Client: The target is large ribosomal subunit protein bL21c: MKYAIVEISGRQFWIETGKYYDLNRIPTELEKEIILNRVLLANNDGEILIGKPYLDSVKVKGKILEHLRGRKTIVYKMRPKKKTRKKQGHRQDLTRVLIEEIKIN

The starting nanobody, numbered sequentially along its chain, is: QVQLQESGGGLVQPGGSLRLSCAASGFTSSVIVASWVRQAPGEGREWVSSIMWDGGETYYADSVKGRFTIARDNVKNTLYLLMDSLKSDDTAVYYCARFYSSRGEYFLSWGQGTQVTVSS

A model of the two together, with the target as the first chain:
């Protein structure tokens, strides 16, 4: 079983070949291949490698499937001296990426 | 560095159950993923299960899916592997591993292992 932990926009993602992931917007045409280069850890069926901080020996290849808008999210904030919460609308732009290959040298 | 100690292994009959524990000691930091890996005699290491510490998403090797359950206890800083419906093929030394960050650096720590033997 092969997986990688990849850092994307300050978050850590569990990445497997053949899975897709909804990531923060990547301004790249549909069907283009991309490389996720901030690989922190890779597992090759029990052989675990870690980077310092990134693994140069591991390449994660993805393909842009579609660009999406996420569900609108309402965030409440409590403020001193106010009796009501501030309501904020927020929508994330996302890119769906299919992971085609985790190559471990 | 974080020090890890597995416990809970032993001899069990096929169809039986065990709970493995992995206690962590030392400086506690931002855990990213915790894992169980096993090694049968004369074989390479085989990944068993992982849990993403933040959010708690779990992953299993096909060979254990539906039979094993990984869990964590943030208060006790302990990782568990609940093993049900054990088979002879599950006989191995089970190791826990922890991938974590501390002061902007990343570390991987391993325990010393606990023996699980499934025999009739």
């Amino acid at each position: 079983m092969k997986y990688a932990i990849v850092e994307i926009s300050g978050r850590q993602f569990w990445i497997e070949t053949g899975k897709y992931y909804d990531l923060n917007r990547i301004p790249t045409e549909l069907e283009k291949e991309i490389i996720l280069n901030r690989v922190l850890l890779a597992n090759n069926d029990g052989e675990i490698l870690i980077g310092k901080p990134y693994l140069d020996s591991v390449k994660v290849k993805g393909k842009i499937l579609e660009h999406l808008r996420g569900r609108k999210t309402i965030v409440y904030k409590m403020r001193p001296k106010k009796k009501t919460r501030k309501k904020q609308g927020h929508r994330q732009d996302l890119t769906r990426v299919l992971i085609e290959e985790i190559k471990i040298n | 560095q974080v020090q890890l100690q597995e416990s809970g292994g032993g001899l069990v009959q096929p169809g039986g159950s065990l709970r493995l524990s992995c206690a962590a000691s030392g400086f506690t930091s931002s855990v990213i993923v915790a894992s169980w890996v096993r090694q049968a005699p004369g074989e390479g290491r085989e990944w068993v299960s992982s849990i993403m510490w933040d959010g708690g998403e779990t992953y299993y090797a096909d060979s254990v899916k539906g039979r094993f359950t990984i869990a964590r206890d943030n208060v006790k800083n302990t990782l568990y592997l609940l093993m049900d419906s054990l088979k002879s093929d599950d006989t191995a030394v089970y190791y826990c591993a922890r991938f974590y960050s501390s002061r902007g650096e990343y570390f991987l720590s391993w325990g010393q292992g606990t023996q699980v033997t499934v025999s009739s």

Consultant: All the structures and outcomes we discuss are computed predictions, untested by experiment.

Client: The first candidate is Y106->Q in the binder's CDR3, where tyrosine hydrogen-bonds to target E7 and rests against L40 and P53. How does it stack up against its parent, the starting design?

Consultant: Roughly level in predicted binding, so the parent stays. Glutamine loses E7 and L40 but hydrogen-bonds to the backbone of target P53, which may compensate.

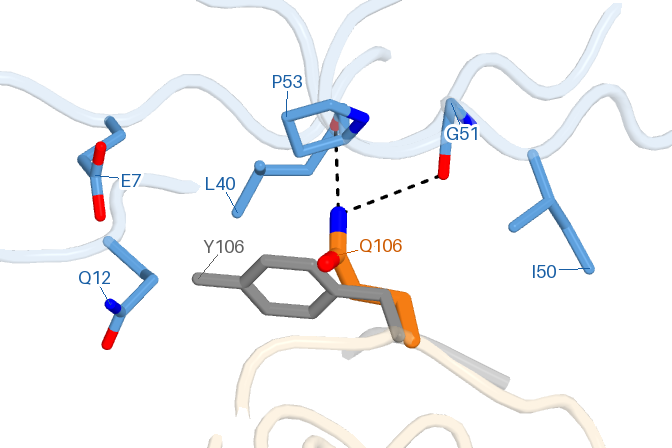
Y106->Q is shown with the old side chain gray, the new one orange, and target residues including E7, L40 and P53 blue. Dashes in these pictures mark polar contacts in a single prediction; the description keeps to bonds found in a majority of the models.

Client: In CDR2, binder Y59 lies against target W14. Does Y59->W leave binding better or worse?

Consultant: Worse, as modelled. Tryptophan still meets W14, but binder M52 loses its contact there, and framework contacts with target D45 and G46 disappear. The larger ring may unsettle its neighbours.

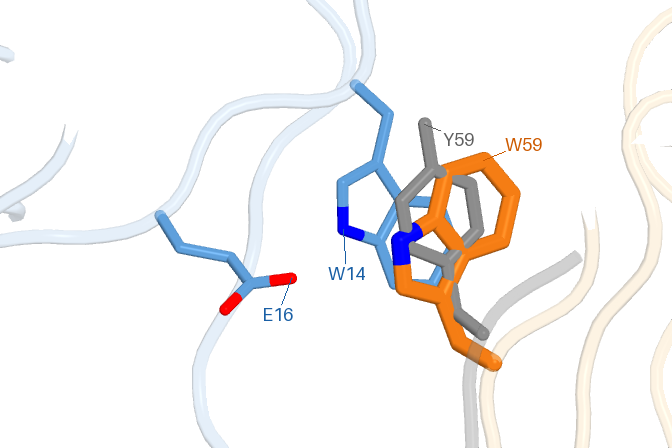
Y59->W is shown beside target W14 and E16.

Client: Y59->P with Y106->A replaces both tyrosines, one on target W14, the other on E7, L40 and P53. Does this candidate hold on as well?

Consultant: No, it is predicted to hold on far less well, with no reliable bound arrangement. Losing both rings may remove too much interface, though neither swap can be blamed alone.

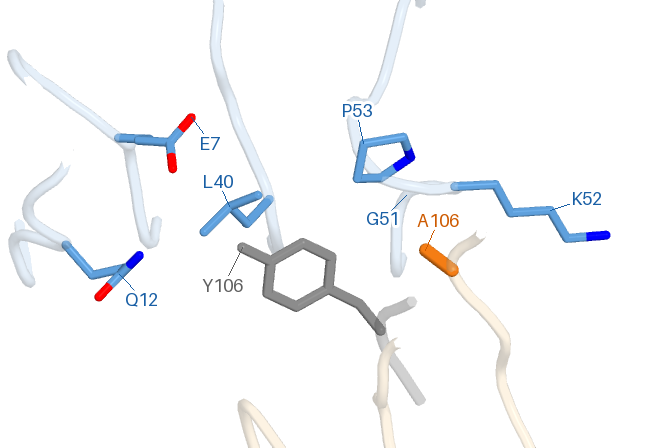
Y106->A is shown near target E7, Q12, L40 and P53.

Client: CDR3's F99 touches target L40, L41 and I50. How does F99->K compare with the parent?

Consultant: Far behind in the predictions, with no dependable placement on the target. That greasy patch probably cannot accommodate a charge in place of a nonpolar ring.

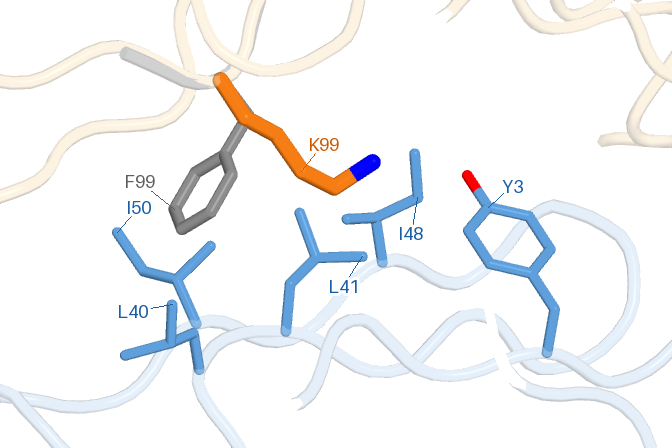
F99->K is overlaid on the parent's pose, near target L40, L41 and I50.

Client: Tell me whether Y59->L, replacing the binder's tyrosine on target W14, makes binding better or worse.

Consultant: Better, by prediction, and this becomes the parent. Leucine keeps W14 and adds target K2. Binder S50 gains a hydrogen bond to target Y3, while framework W47 trades target Y3 and W14 for G46 and I48. A compact, branched side chain may let this region settle better than a large ring does.

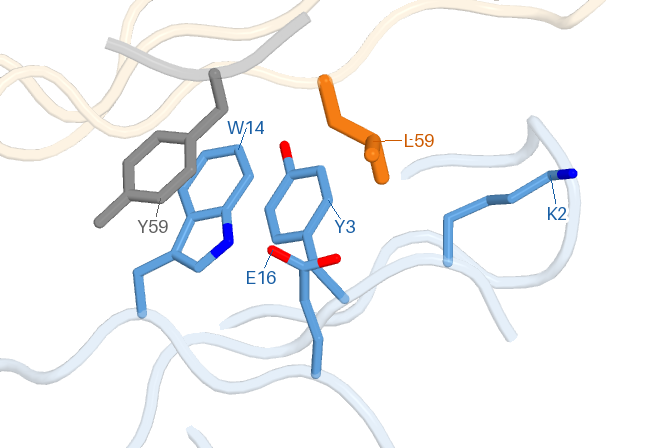
Y59->L is shown among target K2, Y3, W14 and E16.

Client: Next door, binder T58 only grazes target W14. Does T58->Y hold on as well as the parent?

Consultant: Yes, and it is expected to hold even better, so Y58 is carried forward. Tyrosine also just brushes W14, and binder W47 loses target I48, so the contacts don't explain the gain.

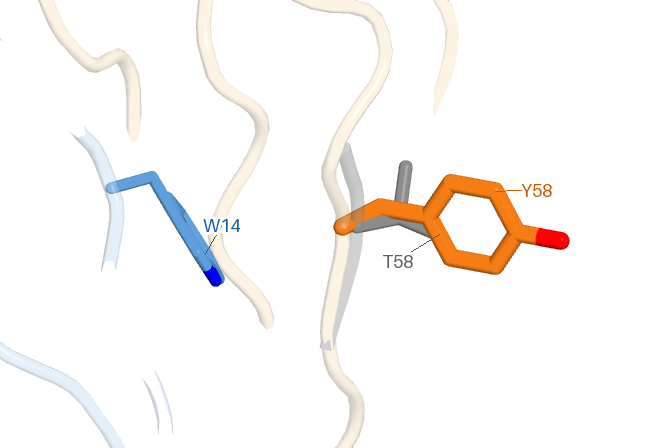
T58->Y is shown with target W14.

Client: In CDR3, S101 has no lasting target contact and L108 now only skims target I50. How does S101->R with L108->F stack up?

Consultant: Ahead on computed binding, and both swaps join the parent. Arginine hydrogen-bonds to the backbone of target G10, and phenylalanine covers target L41, I48 and I50, although binder F99 gives up I50. Either the new bond or the fuller hydrophobic packing could be responsible.

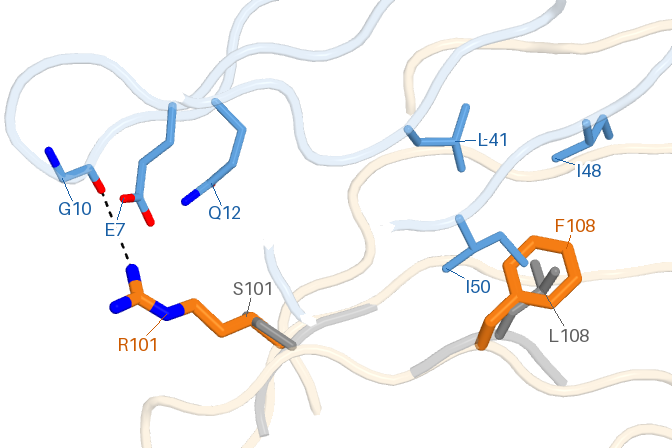
S101->R and L108->F are shown with target G10, L41, I48 and I50.

Client: Binder S50 hydrogen-bonds to target Y3 and touches W14, while binder Y106 now bonds to target E7 and Q12 and touches L40. Is binding better or worse with S50->R plus Y106->Q?

Consultant: Far worse, in the prediction, and no convincing complex forms. Arginine may be too bulky for serine's place. Glutamine is tolerated in the starting design, but Y106 makes more bonds in this parent, so either swap could matter.

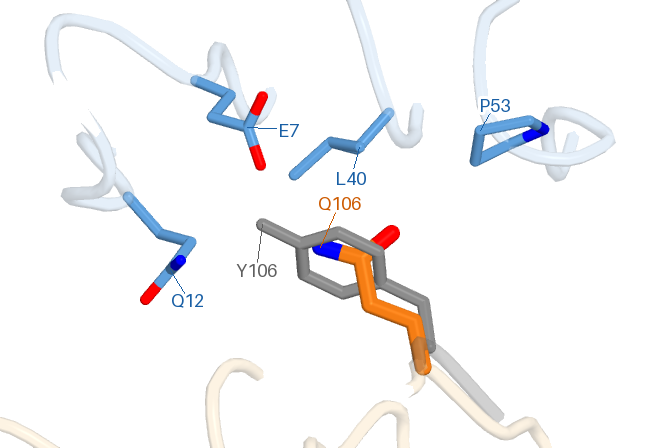
Y106->Q is overlaid on the parent's pose, near target E7, Q12 and L40.

Client: CDR2's M52 touches target F13 and W14, and binder E57 also meets W14. Does M52->Y with E57->V keep the same grip?

Consultant: No, its predicted grip is much weaker, and its position is uncertain. A rigid ring and a branched valine may fit around W14 less well than two flexible chains, but their effects can't be separated.

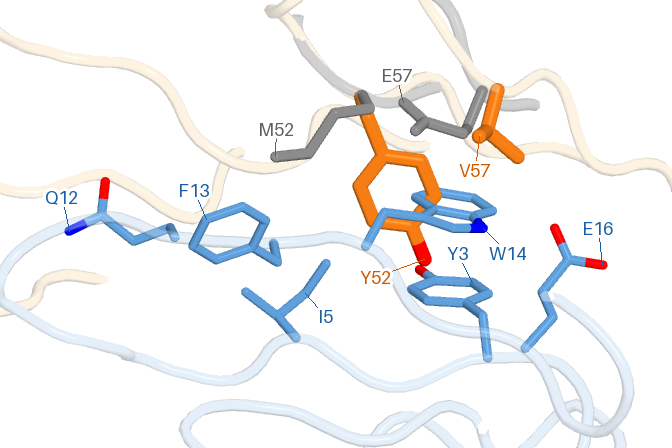
M52->Y and E57->V are overlaid on the parent's pose, around target F13, W14 and E16.

Client: Binder Y58 brushes target W14, and binder Y106 engages target E7, Q12 and L40. Where does Y58->N with Y106->L stand against the parent?

Consultant: Behind it, as computed. Asparagine makes no lasting contact, leucine lies against target L40, G51 and P53, and the binder shifts. Losing the hydrogen bonds to E7 and Q12 is a plausible cause, though removing Y58 may contribute.

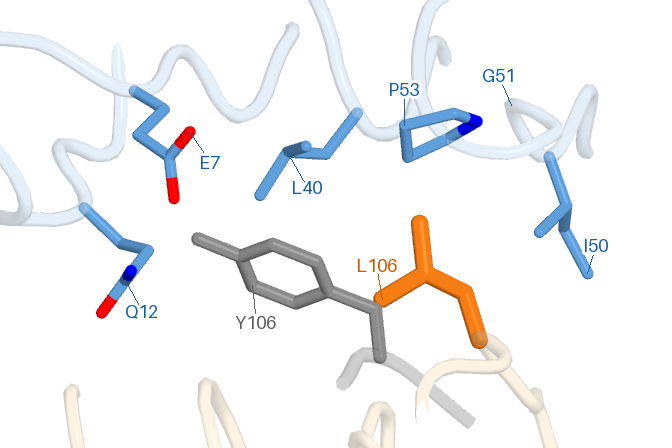
Y106->L is shown with target E7, Q12, L40, G51 and P53.

Client: CDR1's S35 lightly touches target Y3 and I48. Tell me whether S35->W improves or weakens binding.

Consultant: It greatly weakens predicted binding. Tryptophan hydrogen-bonds to target Y3 and reaches I5, W14 and L41, yet the binder moves: its V33 loses target Y3, and its W47 loses target K2 and N43. The big ring seems to win its own contacts by displacing others.

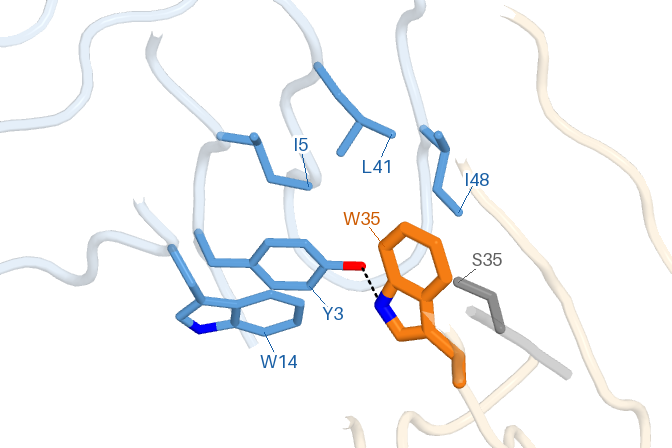
S35->W is shown among target Y3, I5, W14, L41 and I48.

Client: Also in CDR1, I32 rests on target Q12. Does the binder hold on as well with I32->N plus S35->G, which removes that serine near target Y3 and I48?

Consultant: No, it is expected to hold far less well, and no trustworthy pose emerges. Lost packing at Q12 or a looser backbone from glycine could each be the reason.

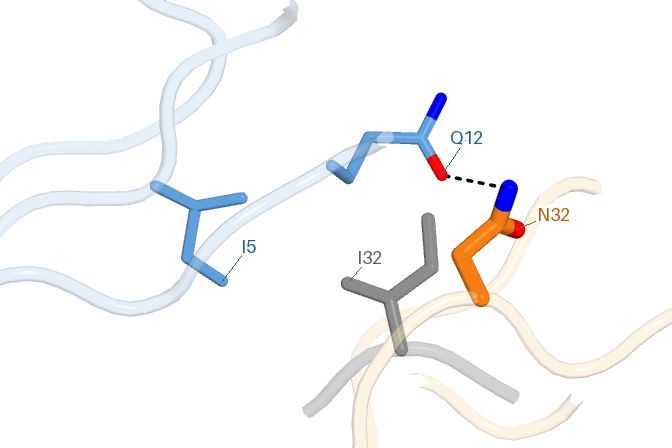
I32->N is shown beside target I5 and Q12.

Client: Binder L59 now contacts target K2, Y3, W14 and E16, and binder F108 covers target L41, I48 and I50. How does restoring the starting residues, L59->Y and F108->L, compare?

Consultant: Far behind the parent in modelled binding. Tyrosine keeps only W14, and leucine misses L41. Thinner packing on both patches probably accounts for it, in unknown proportions.

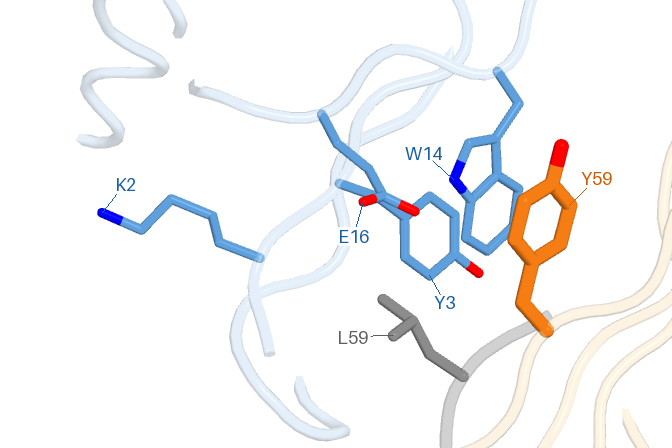
L59->Y is shown among target K2, Y3, W14 and E16.

Client: Y106->I alone replaces the binder's tyrosine that bonds to target E7 and Q12 and leans on L40. Is binding better or worse?

Consultant: Far worse, by prediction, with no clear placement. Isoleucine's side chain cannot hydrogen-bond. Together with glutamine's level result in the starting design, this suggests the position needs a polar tip.

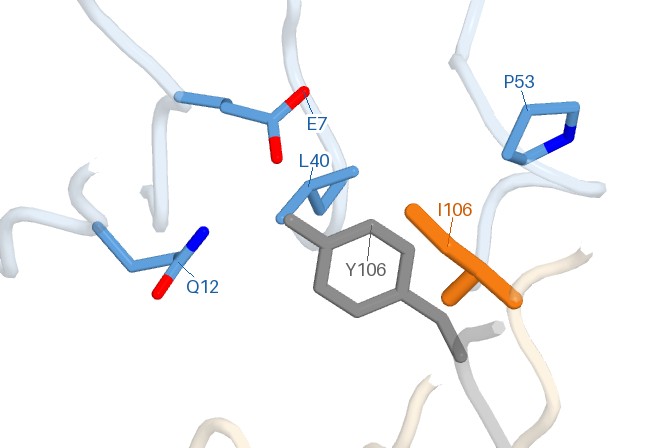
Y106->I is shown near target E7, Q12, L40 and P53.

Client: Binder R101 hydrogen-bonds to the backbone of target G10. Does R101->Y still hold on as well?

Consultant: Yes, about as well in the predictions, and the parent keeps arginine. Tyrosine makes no steady contact, so the G10 bond appears dispensable. That points to F108 as the likelier source of the earlier joint gain.

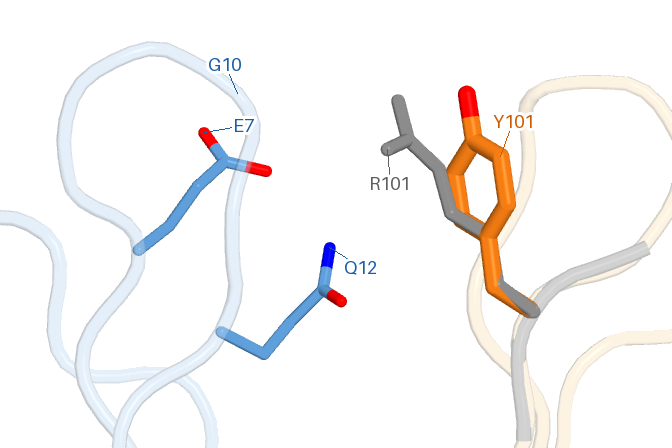
R101->Y is shown with target E7, G10 and Q12.

Client: How does F108->V stack up, replacing the binder's ring on target L41, I48 and I50?

Consultant: Far behind on predicted binding. Valine reaches only I50, and binder V33 loses target Y3. Valine is probably too short to span this hydrophobic patch.

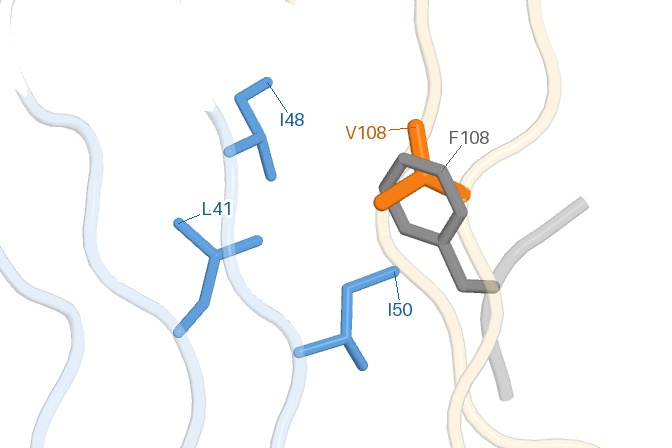
F108->V is shown against target L41, I48 and I50.

Client: Which design is best overall?

Consultant: The one carrying T58->Y, Y59->L, S101->R and L108->F. It is predicted to bind far better than the start, with a confidently modelled interface: QVQLQESGGGLVQPGGSLRLSCAASGFTSSVIVASWVRQAPGEGREWVSSIMWDGGEYLYADSVKGRFTIARDNVKNTLYLLMDSLKSDDTAVYYCARFYRSRGEYFFSWGQGTQVTVSS

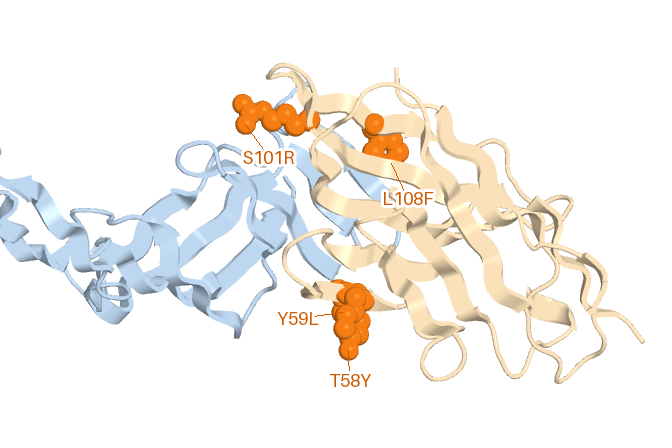
The final complex shows the target pale blue, the binder pale orange, and side chains that differ from the start as orange spheres.

Client: What does this target want from a binder?

Consultant: The predictions favor covering two patches on its strands. Target L40, L41, I48 and I50 suit large nonpolar rings, supplied by binder F99 and F108. The patch around target Y3 and W14 suits small or medium side chains: binder V33, M52 and L59 for packing, and S50 for a hydrogen bond.

Around these, framework W47 meets target K2, N43, G46 and I48, and binder I32 rests on target Q12. Binder position 106 favors a hydrogen-bonding side chain, with tyrosine reaching target E7 and Q12. Tyrosine is favored at binder 58 for unclear reasons, while 101 accepts arginine or tyrosine.

In the binder, the predictions argue against lysine at 99, a short side chain at 108, a purely nonpolar one at 106, and tryptophan at 35 or 59.